The target was a MarR family transcriptional regulator from Streptomyces, a member of a family of bacterial DNA-binding proteins. The site lay across helices from the beginning, middle and end of its chain, and the binder was a helical miniprotein of 65 residues.

Target sequence: MSTDTHEAALIPATAALSHPGLIRIISDIDDNGPLQRHLLSRTLTGLSPWQRRQASAVGRALGLLKASTDDEIPSLVLTPAGEALAEVYDTAARWARTHHHPSDVSDFVTRVQATLTLLGSVPPGTTGHVPGKDYESLHGPRAALESWVRDHGATLAAQLTGASQDEMELAA

Starting binder: EDELIKIIKEYEKKYIDPNNPDQQKYFDAIKKLTIKLYEKDEVPLDQAISLFKFYIYLLLEYFNS

Co-folded model of the target and the binder:
Amino acid sequence: MSTDTHEAALIPATAALSHPGLIRIISDIDDNGPLQRHLLSRTLTGLSPWQRRQASAVGRALGLLKASTDDEIPSLVLTPAGEALAEVYDTAARWARTHHHPSDVSDFVTRVQATLTLLGSVPPGTTGHVPGKDYESLHGPRAALESWVRDHGATLAAQLTGASQDEMELAA
Amino acid sequence: EDELIKIIKEYEKKYIDPNNPDQQKYFDAIKKLTIKLYEKDEVPLDQAISLFKFYIYLLLEYFNS
């Protein structure tokens, strides 16, 4: 049983996945469909050009985004891992709404980021409590993230040796 | 940056079996990708480190499954 390695991945995962640009681009494509590359700046308003480039590069590097080659207009689409991550983000946002985290009035990206940041602050194997929130109450978001790592981790790892160079070239 | 390279070397020594060429192949791919993200895509150092660590733990899970 590889429970210890699986749990050790959660802290890096929360750090890697909690950036607002990544949350924004994954959730936007999940909600609205393929994102045309020439519309990135107009669609992802509120992100600096640097944040948009970073989000796209990270999304492709993690195997969450890919270029559509079927359309006449170049677009970004979600991979199966990206679609599943959108569900993890939804679970985090629902938890945040129910627990008023970080406040009573927060947008989706802020809720997701705050919840993943909170989850990452309680290391695996610790029974410590987050002030105002029980570690057990984070079970839903934690289980969703653990399942995502379990279900997609091997595919993401395998992709590193086979196809990563093609995805890196699309960023230009 | 020297800090990213230091962490890459530390993790190679700690986690990668020198007698397992498949682990070495995946590790080299992770190393190449995270250096590219940091140097070419200008991903902040702390994010590049987090991505590197995340991928190493994915690699370990892959080989333990």

In the starting model, the binder's third helix ran along target residues including P12, A16, L62 and W148, while its second helix met target A57, A61 and L160. All structures and binding outcomes here were computed, and none was measured in an experiment. Each mutant was compared with the parent sequence, meaning the best design up to that point.

## Mutant 1: E42L

My guess from the modelling was that E42L weakened binding. Binder E42, in a loop, had only grazed target W50 and R53. Leucine reached target A57 instead, but binder L37 lost target A57 and A61, and binder A29 lost target L160. The new nonpolar contact may have come at the cost of seating the second helix, and the replacement was dropped.

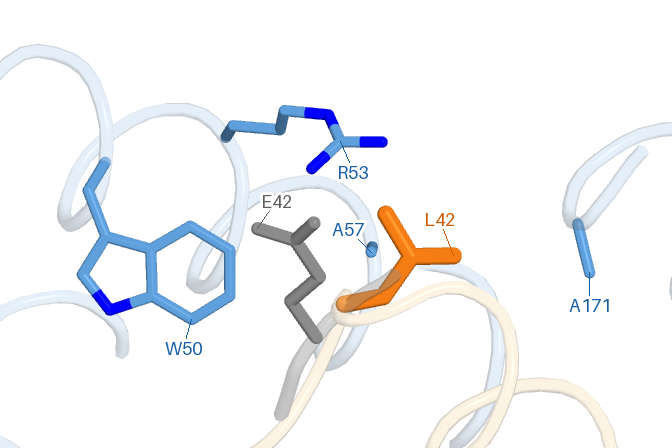
E42L near target W50, R53 and A57, with the old side chain in gray, the new one in orange and target residues in blue. Each close-up shows one of several predicted models, with close polar atoms joined by dashes; the discussion ignores those that don't recur across predictions.

## Mutant 2: Y26A and S50A

For Y26A with S50A, the predicted outcome was a gain of affinity. In the binder's third helix, S50 had touched target A15, whereas alanine also nestled against P12 and A16. A small, nonpolar, helix-favoring residue plausibly suited that patch. In the second helix, Y26A gave up target A158 and most of its contact with T161. Neither replacement could be credited alone, and both entered the parent sequence.

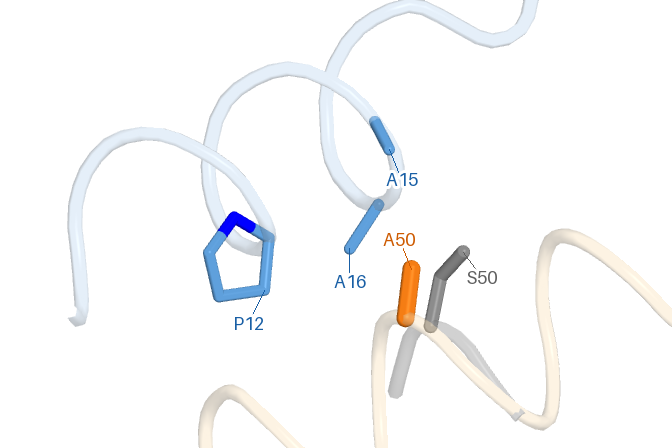
S50A beside target P12, A15 and A16.

## Mutant 3: Q47I

Q47I was predicted to bind more tightly than the parent sequence. Binder Q47, in the third helix, had touched target H19 and hydrogen-bonded to the backbone of target A16. Isoleucine kept only the H19 contact, but binder loop residues V43 and P44 now met target Q54. Better seating of the loop may have outweighed the lost bond. I47 was carried forward.

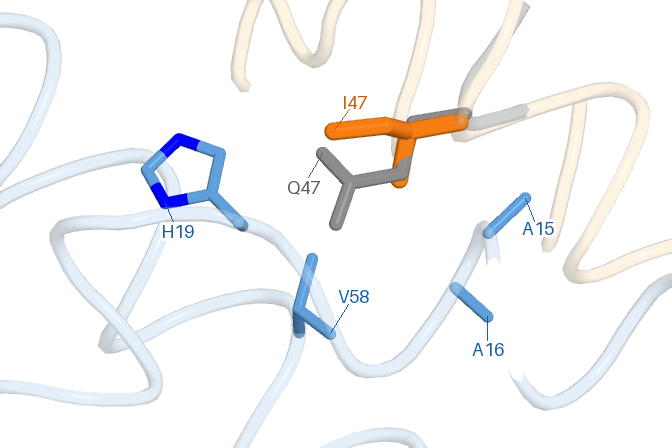
Q47I among target A15, A16, H19 and V58.

## Mutant 4: L51I and E61D

The L51I, E61D mutant seemed, in the model, to bind more strongly than the parent sequence. Binder I51 occupied the same nonpolar patch as leucine had, formed by target A16, V58 and L62. Farther along the third helix, E61 had only brushed target T5 and H6, while the shorter aspartate hydrogen-bonded to T5. That bond may have helped, although the replacements were not tested separately. Both were kept.

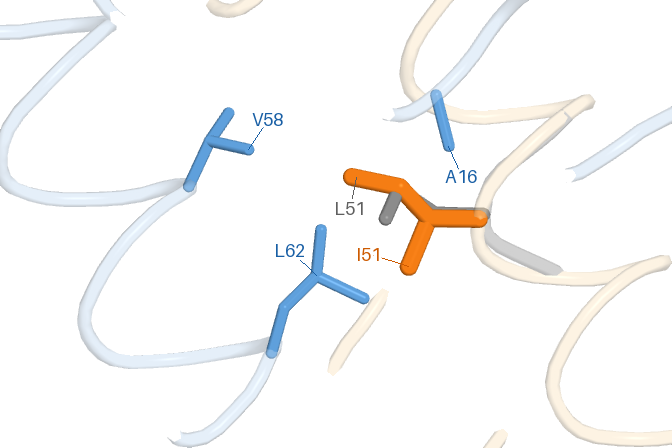
L51I against target A16, V58 and L62.

## Mutant 5: F54H and L58F

My reading of the prediction was that F54H with L58F greatly weakened binding. Binder F54 had sat in a hydrophobic pocket of target A9, P12, A13, L62, W148 and L156, and the more polar histidine retained only A13. One helical turn away, binder F58 kept target G153 but traded L156 for M1 and V149. Polarity in the pocket, bulk beside it, or both could have been responsible. The parent sequence stood.

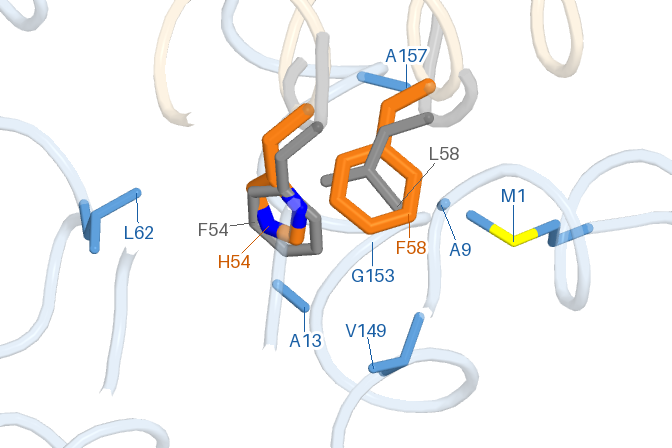
F54H and L58F near target A9, A13, L62, V149 and G153.

## Mutant 6: I47A and A50Y

For I47A with A50Y, the computed outcome was a large loss of affinity. Shortening binder I47 removed its contact with target H19 and left no steady substitute. Binder Y50 kept target A15 but lost P12 and A16, suggesting that the ring could not fit where a methyl group had. Either change might have hurt, and neither was retained.

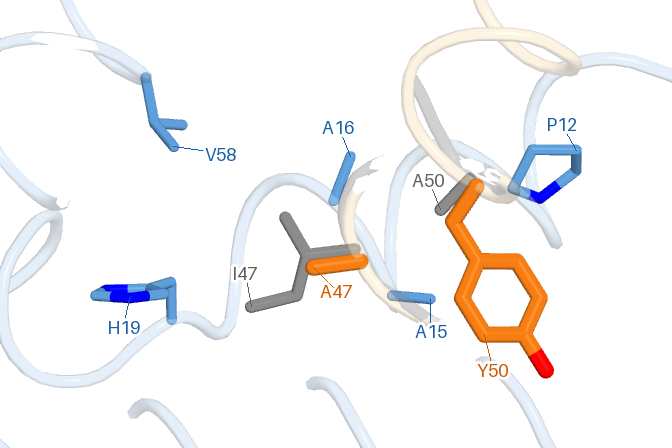
A50Y and I47A beside target P12, A15, A16 and H19.

## Mutant 7: A29F and P44I

A29F with P44I was predicted to be far looser than the parent sequence. Binder A29 had hardly reached the target, whereas phenylalanine lay against target L160, Q165 and M168. In the binder loop, P44I moved from target Q54 to W50, and binder E42 and V43 lost Q54 too. Removing the rigid proline may have rearranged the loop, though its effect was not isolated. The pair was discarded.

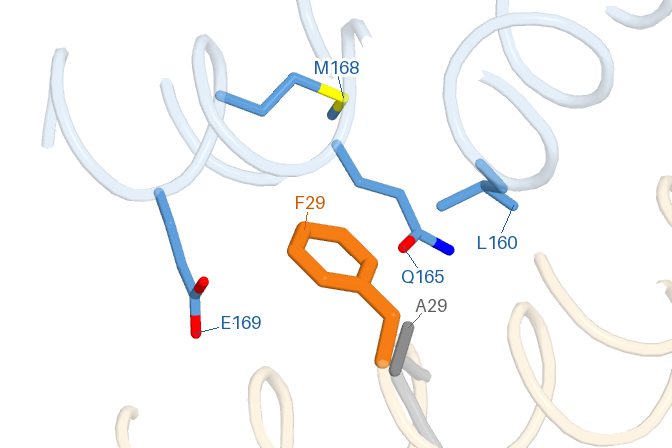
A29F near target L160, Q165 and M168.

## Mutant 8: D41E and F54R

The D41E, F54R mutant appeared to bind much less strongly than the parent sequence in the model. Binder position 41, in the second helix, touched target A57 with either acid. Arginine, however, only skimmed the pocket that binder F54 had filled, and binder I51, Y55 and Y57 each lost contact with a target residue. Burying charge among nonpolar groups is costly, making F54R the likelier cause. Neither replacement was kept.

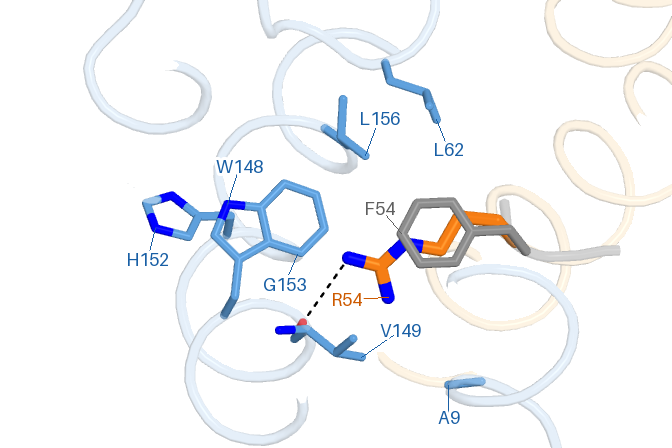
F54R near target A9, L62, W148 and L156.

## Mutant 9: E42R

My guess from the model was that E42R left binding about unchanged. By this stage, binder E42 formed a salt bridge with target R53 and a backbone hydrogen bond to target Q54. Arginine kept the backbone bond and leaned against target W50, while binder D41 took over the salt bridge. That handover may explain why charge reversal was tolerated. E42 stayed.

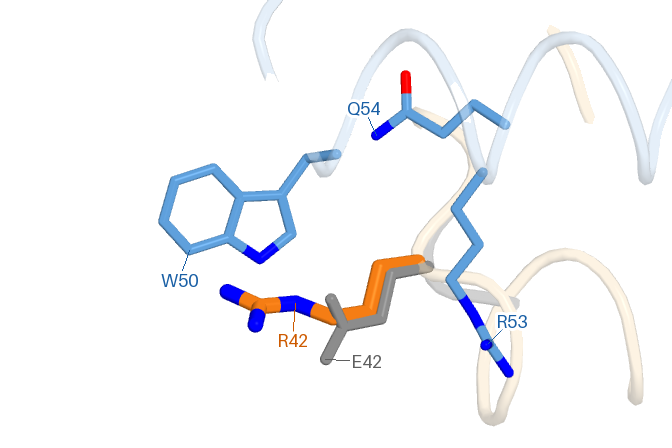
E42R beside target W50, R53 and Q54.

## Mutant 10: D41E and Y55W

For D41E with Y55W, the predicted outcome was a loss of affinity. Binder E41 gained a salt bridge to target R53 as binder E42 lost its own. In the third helix, tryptophan kept tyrosine's contacts with target L62, L156 and L160, but lost A61, including a hydrogen bond to its backbone. The larger ring may have fitted poorly, although D41E could have contributed. Both were set aside.

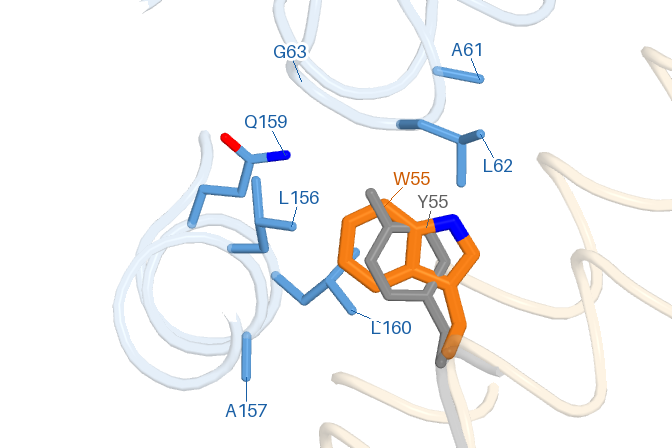
Y55W among target A61, L62, L156 and L160.

## Mutant 11: Y55L

Y55L was predicted to be about indistinguishable from the parent sequence. Leucine gave up the hydrogen bond to target A61 and the contacts with A61 and L62, yet still reached L156 and L160. The bond therefore seemed dispensable, and its loss alone was unlikely to explain the tryptophan mutant. Binder Y55 remained.

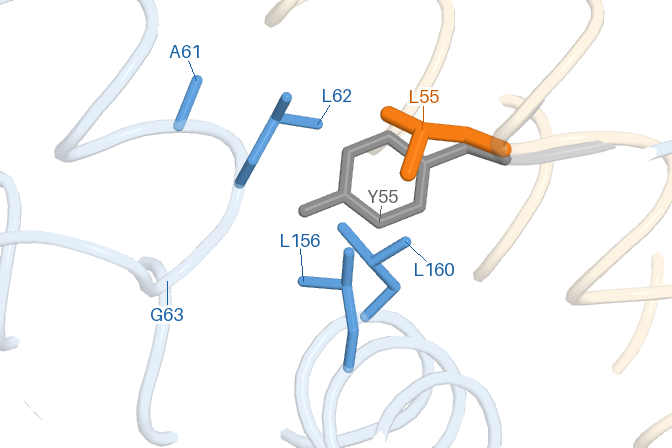
Y55L among target A61, L62, L156 and L160.

## Mutant 12: L58V and Y62H

The L58V, Y62H mutant seemed, by prediction, to bind about as strongly as the parent sequence. Binder V58 stayed against target G153 and exchanged L156 for A157. Near the end of the third helix, binder H62 kept target A157 but lost tyrosine's contacts with A158 and T161. This end apparently tolerated smaller side chains, at least in combination. The parent sequence was unchanged.

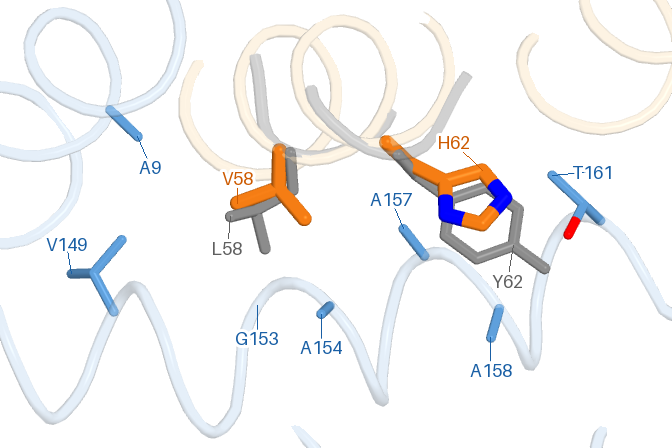
L58V and Y62H near target G153, A157, A158 and T161.

## Mutant 13: I30F and E42F

I took the prediction to mean that I30F with E42F sharply weakened binding. Binder position 30, in the second helix, touched target L160 before and after. Binder F42 lost the salt bridge to target R53 and met W50, keeping the backbone bond to Q54. Arginine had done much the same without penalty, but here no substitute bridge appeared. These contacts did not fully explain so large a drop. Neither replacement was adopted.

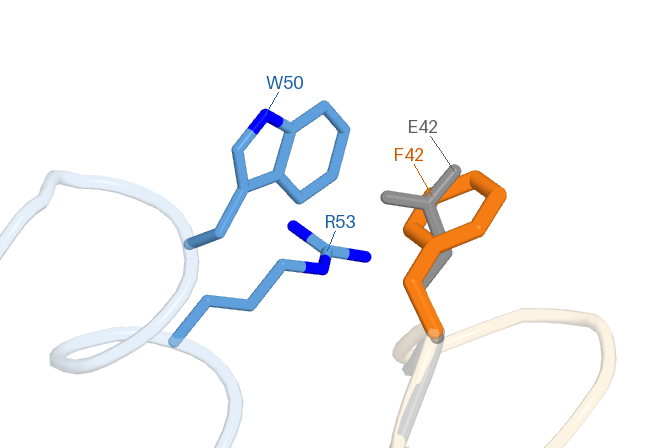
E42F beside target W50 and R53.

## Mutant 14: K25L and F54L

For K25L with F54L, the computed outcome was essentially no change in affinity. Binder K25, in the second helix, had just brushed target G162 and A163, and leucine made no lasting contact. Binder L54 retained only target A13, as histidine had. Contacts alone did not explain the different outcomes, but nonpolar character may have mattered more than filling the pocket. K25 and F54 stayed.

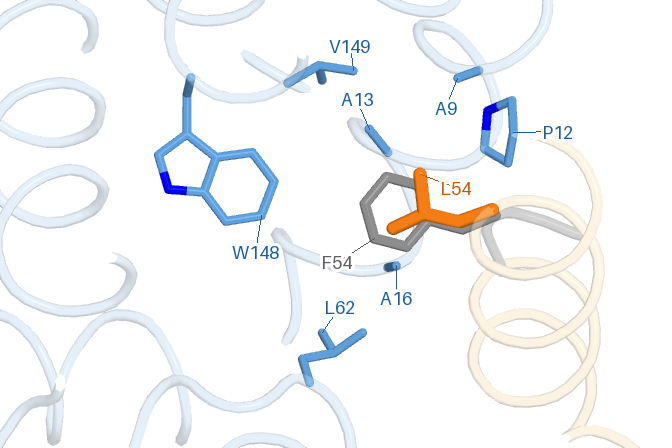
F54L among target A9, P12, A13, L62 and W148.

## Mutant 15: L37M and L58Y

L37M with L58Y was predicted to be much looser than the parent sequence. In the second helix, binder M37 kept target A61 but lost A57. Binder Y58 lost target L156, reached A9 and V149, and hydrogen-bonded to the V149 backbone. Meanwhile, binder I51 lost target A16 and the loop's salt bridge disappeared. A ring facing target G153 may have propped the helix away, although L37M could share the blame. Both were dropped.

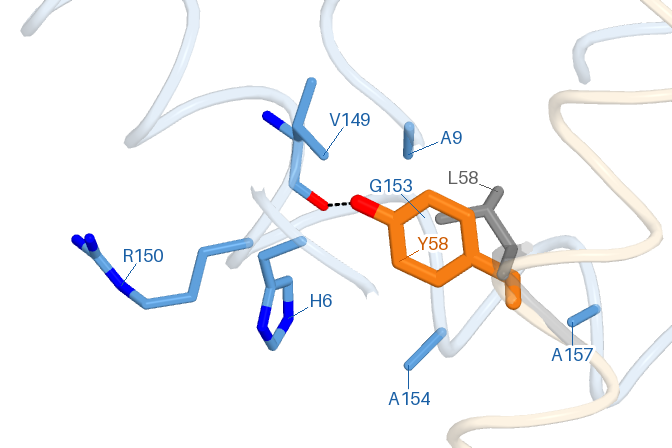
L58Y near target A9, V149 and G153.

## Mutant 16: A50L and D61T

The A50L, D61T mutant appeared in the model to bind far less strongly than the parent sequence. Like tyrosine before it, binder L50 held target A15 but lost P12 and A16, again suggesting limited room. Binder T61 touched target H6 and lacked aspartate's hydrogen bond to T5. The two effects could not be separated, and neither replacement was kept.

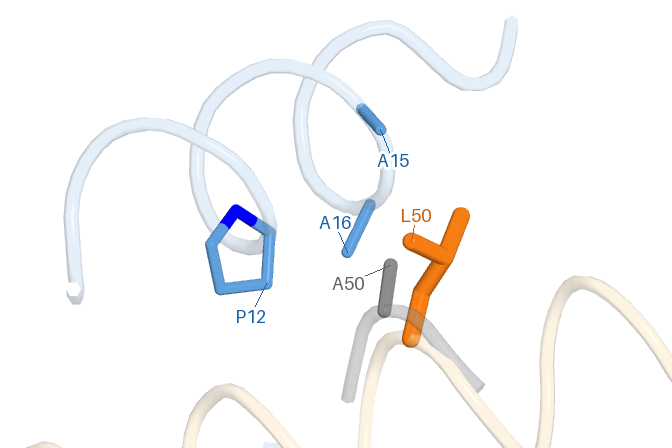
A50L beside target P12, A15 and A16.

## Mutant 17: I47Y

My guess from the prediction was that I47Y weakened binding. Tyrosine kept target H19, added A16 and V58, and hydrogen-bonded to the A16 backbone. However, binder V43 lost target Q54 and V58, and binder A50 lost target P12. The ring seemed to gain contacts at its neighbors' expense, and I47 remained.

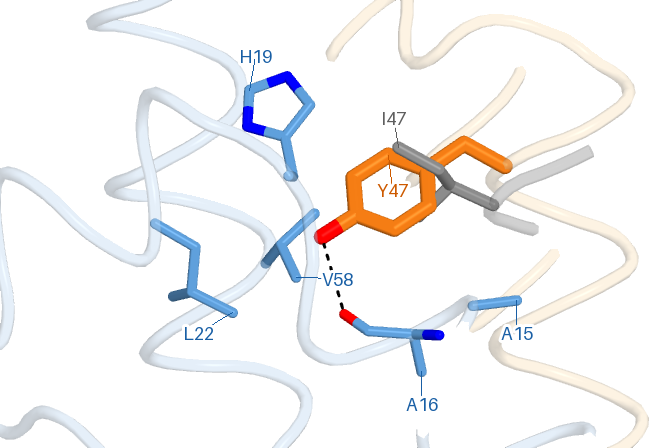
I47Y among target A16, H19 and V58.

## The final design and its interface

The best design was mutant 4, carrying Y26A, Q47I, S50A, L51I and E61D. It was predicted to bind far better than the starting binder, with a confidently modelled interface.

Final binder: EDELIKIIKEYEKKYIDPNNPDQQKAFDAIKKLTIKLYEKDEVPLDIAIAIFKFYIYLLLDYFNS

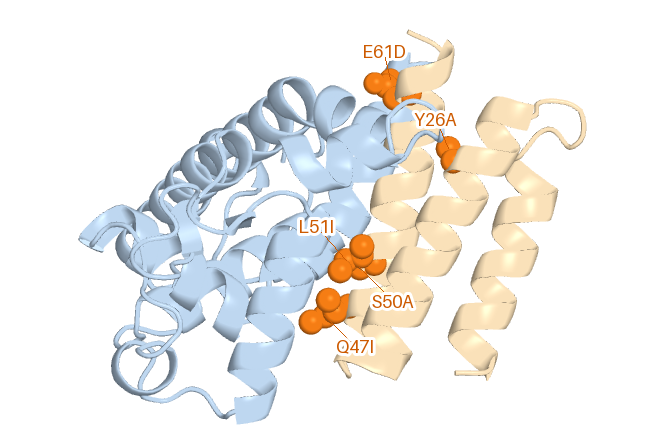
The final complex, with the target in pale blue, the binder in pale orange and side chains that differ from the start as orange spheres.

The predictions favored a closely fitting, largely nonpolar face on the binder's third helix. On that face, they favored isoleucine at 47 against target H19, a small residue at 50 against target P12, A15 and A16, and an aliphatic residue at 51. Binder position 54 suited phenylalanine or leucine in the pocket by target W148, position 55 tyrosine or leucine near target L160, and position 58 leucine or valine opposite target G153. Aspartate at 61 offered a hydrogen bond to target T5.

Binder I30, L33 and L37 supplied nonpolar support from the second helix. In the loop, the predictions favored a charged residue at 42 and an acid within reach of target R53, with binder V43 and P44 resting against target Q54.

They argued against leucine at binder position 42 and tyrosine at 47. Less certainly, because the replacements came in pairs, they disfavored bulk at 50, polar or charged residues at 54, tryptophan at 55, aromatic rings at 58 and removal of the loop proline. Extra contacts or hydrogen bonds did not guarantee better predicted binding, particularly when neighboring residues lost their own.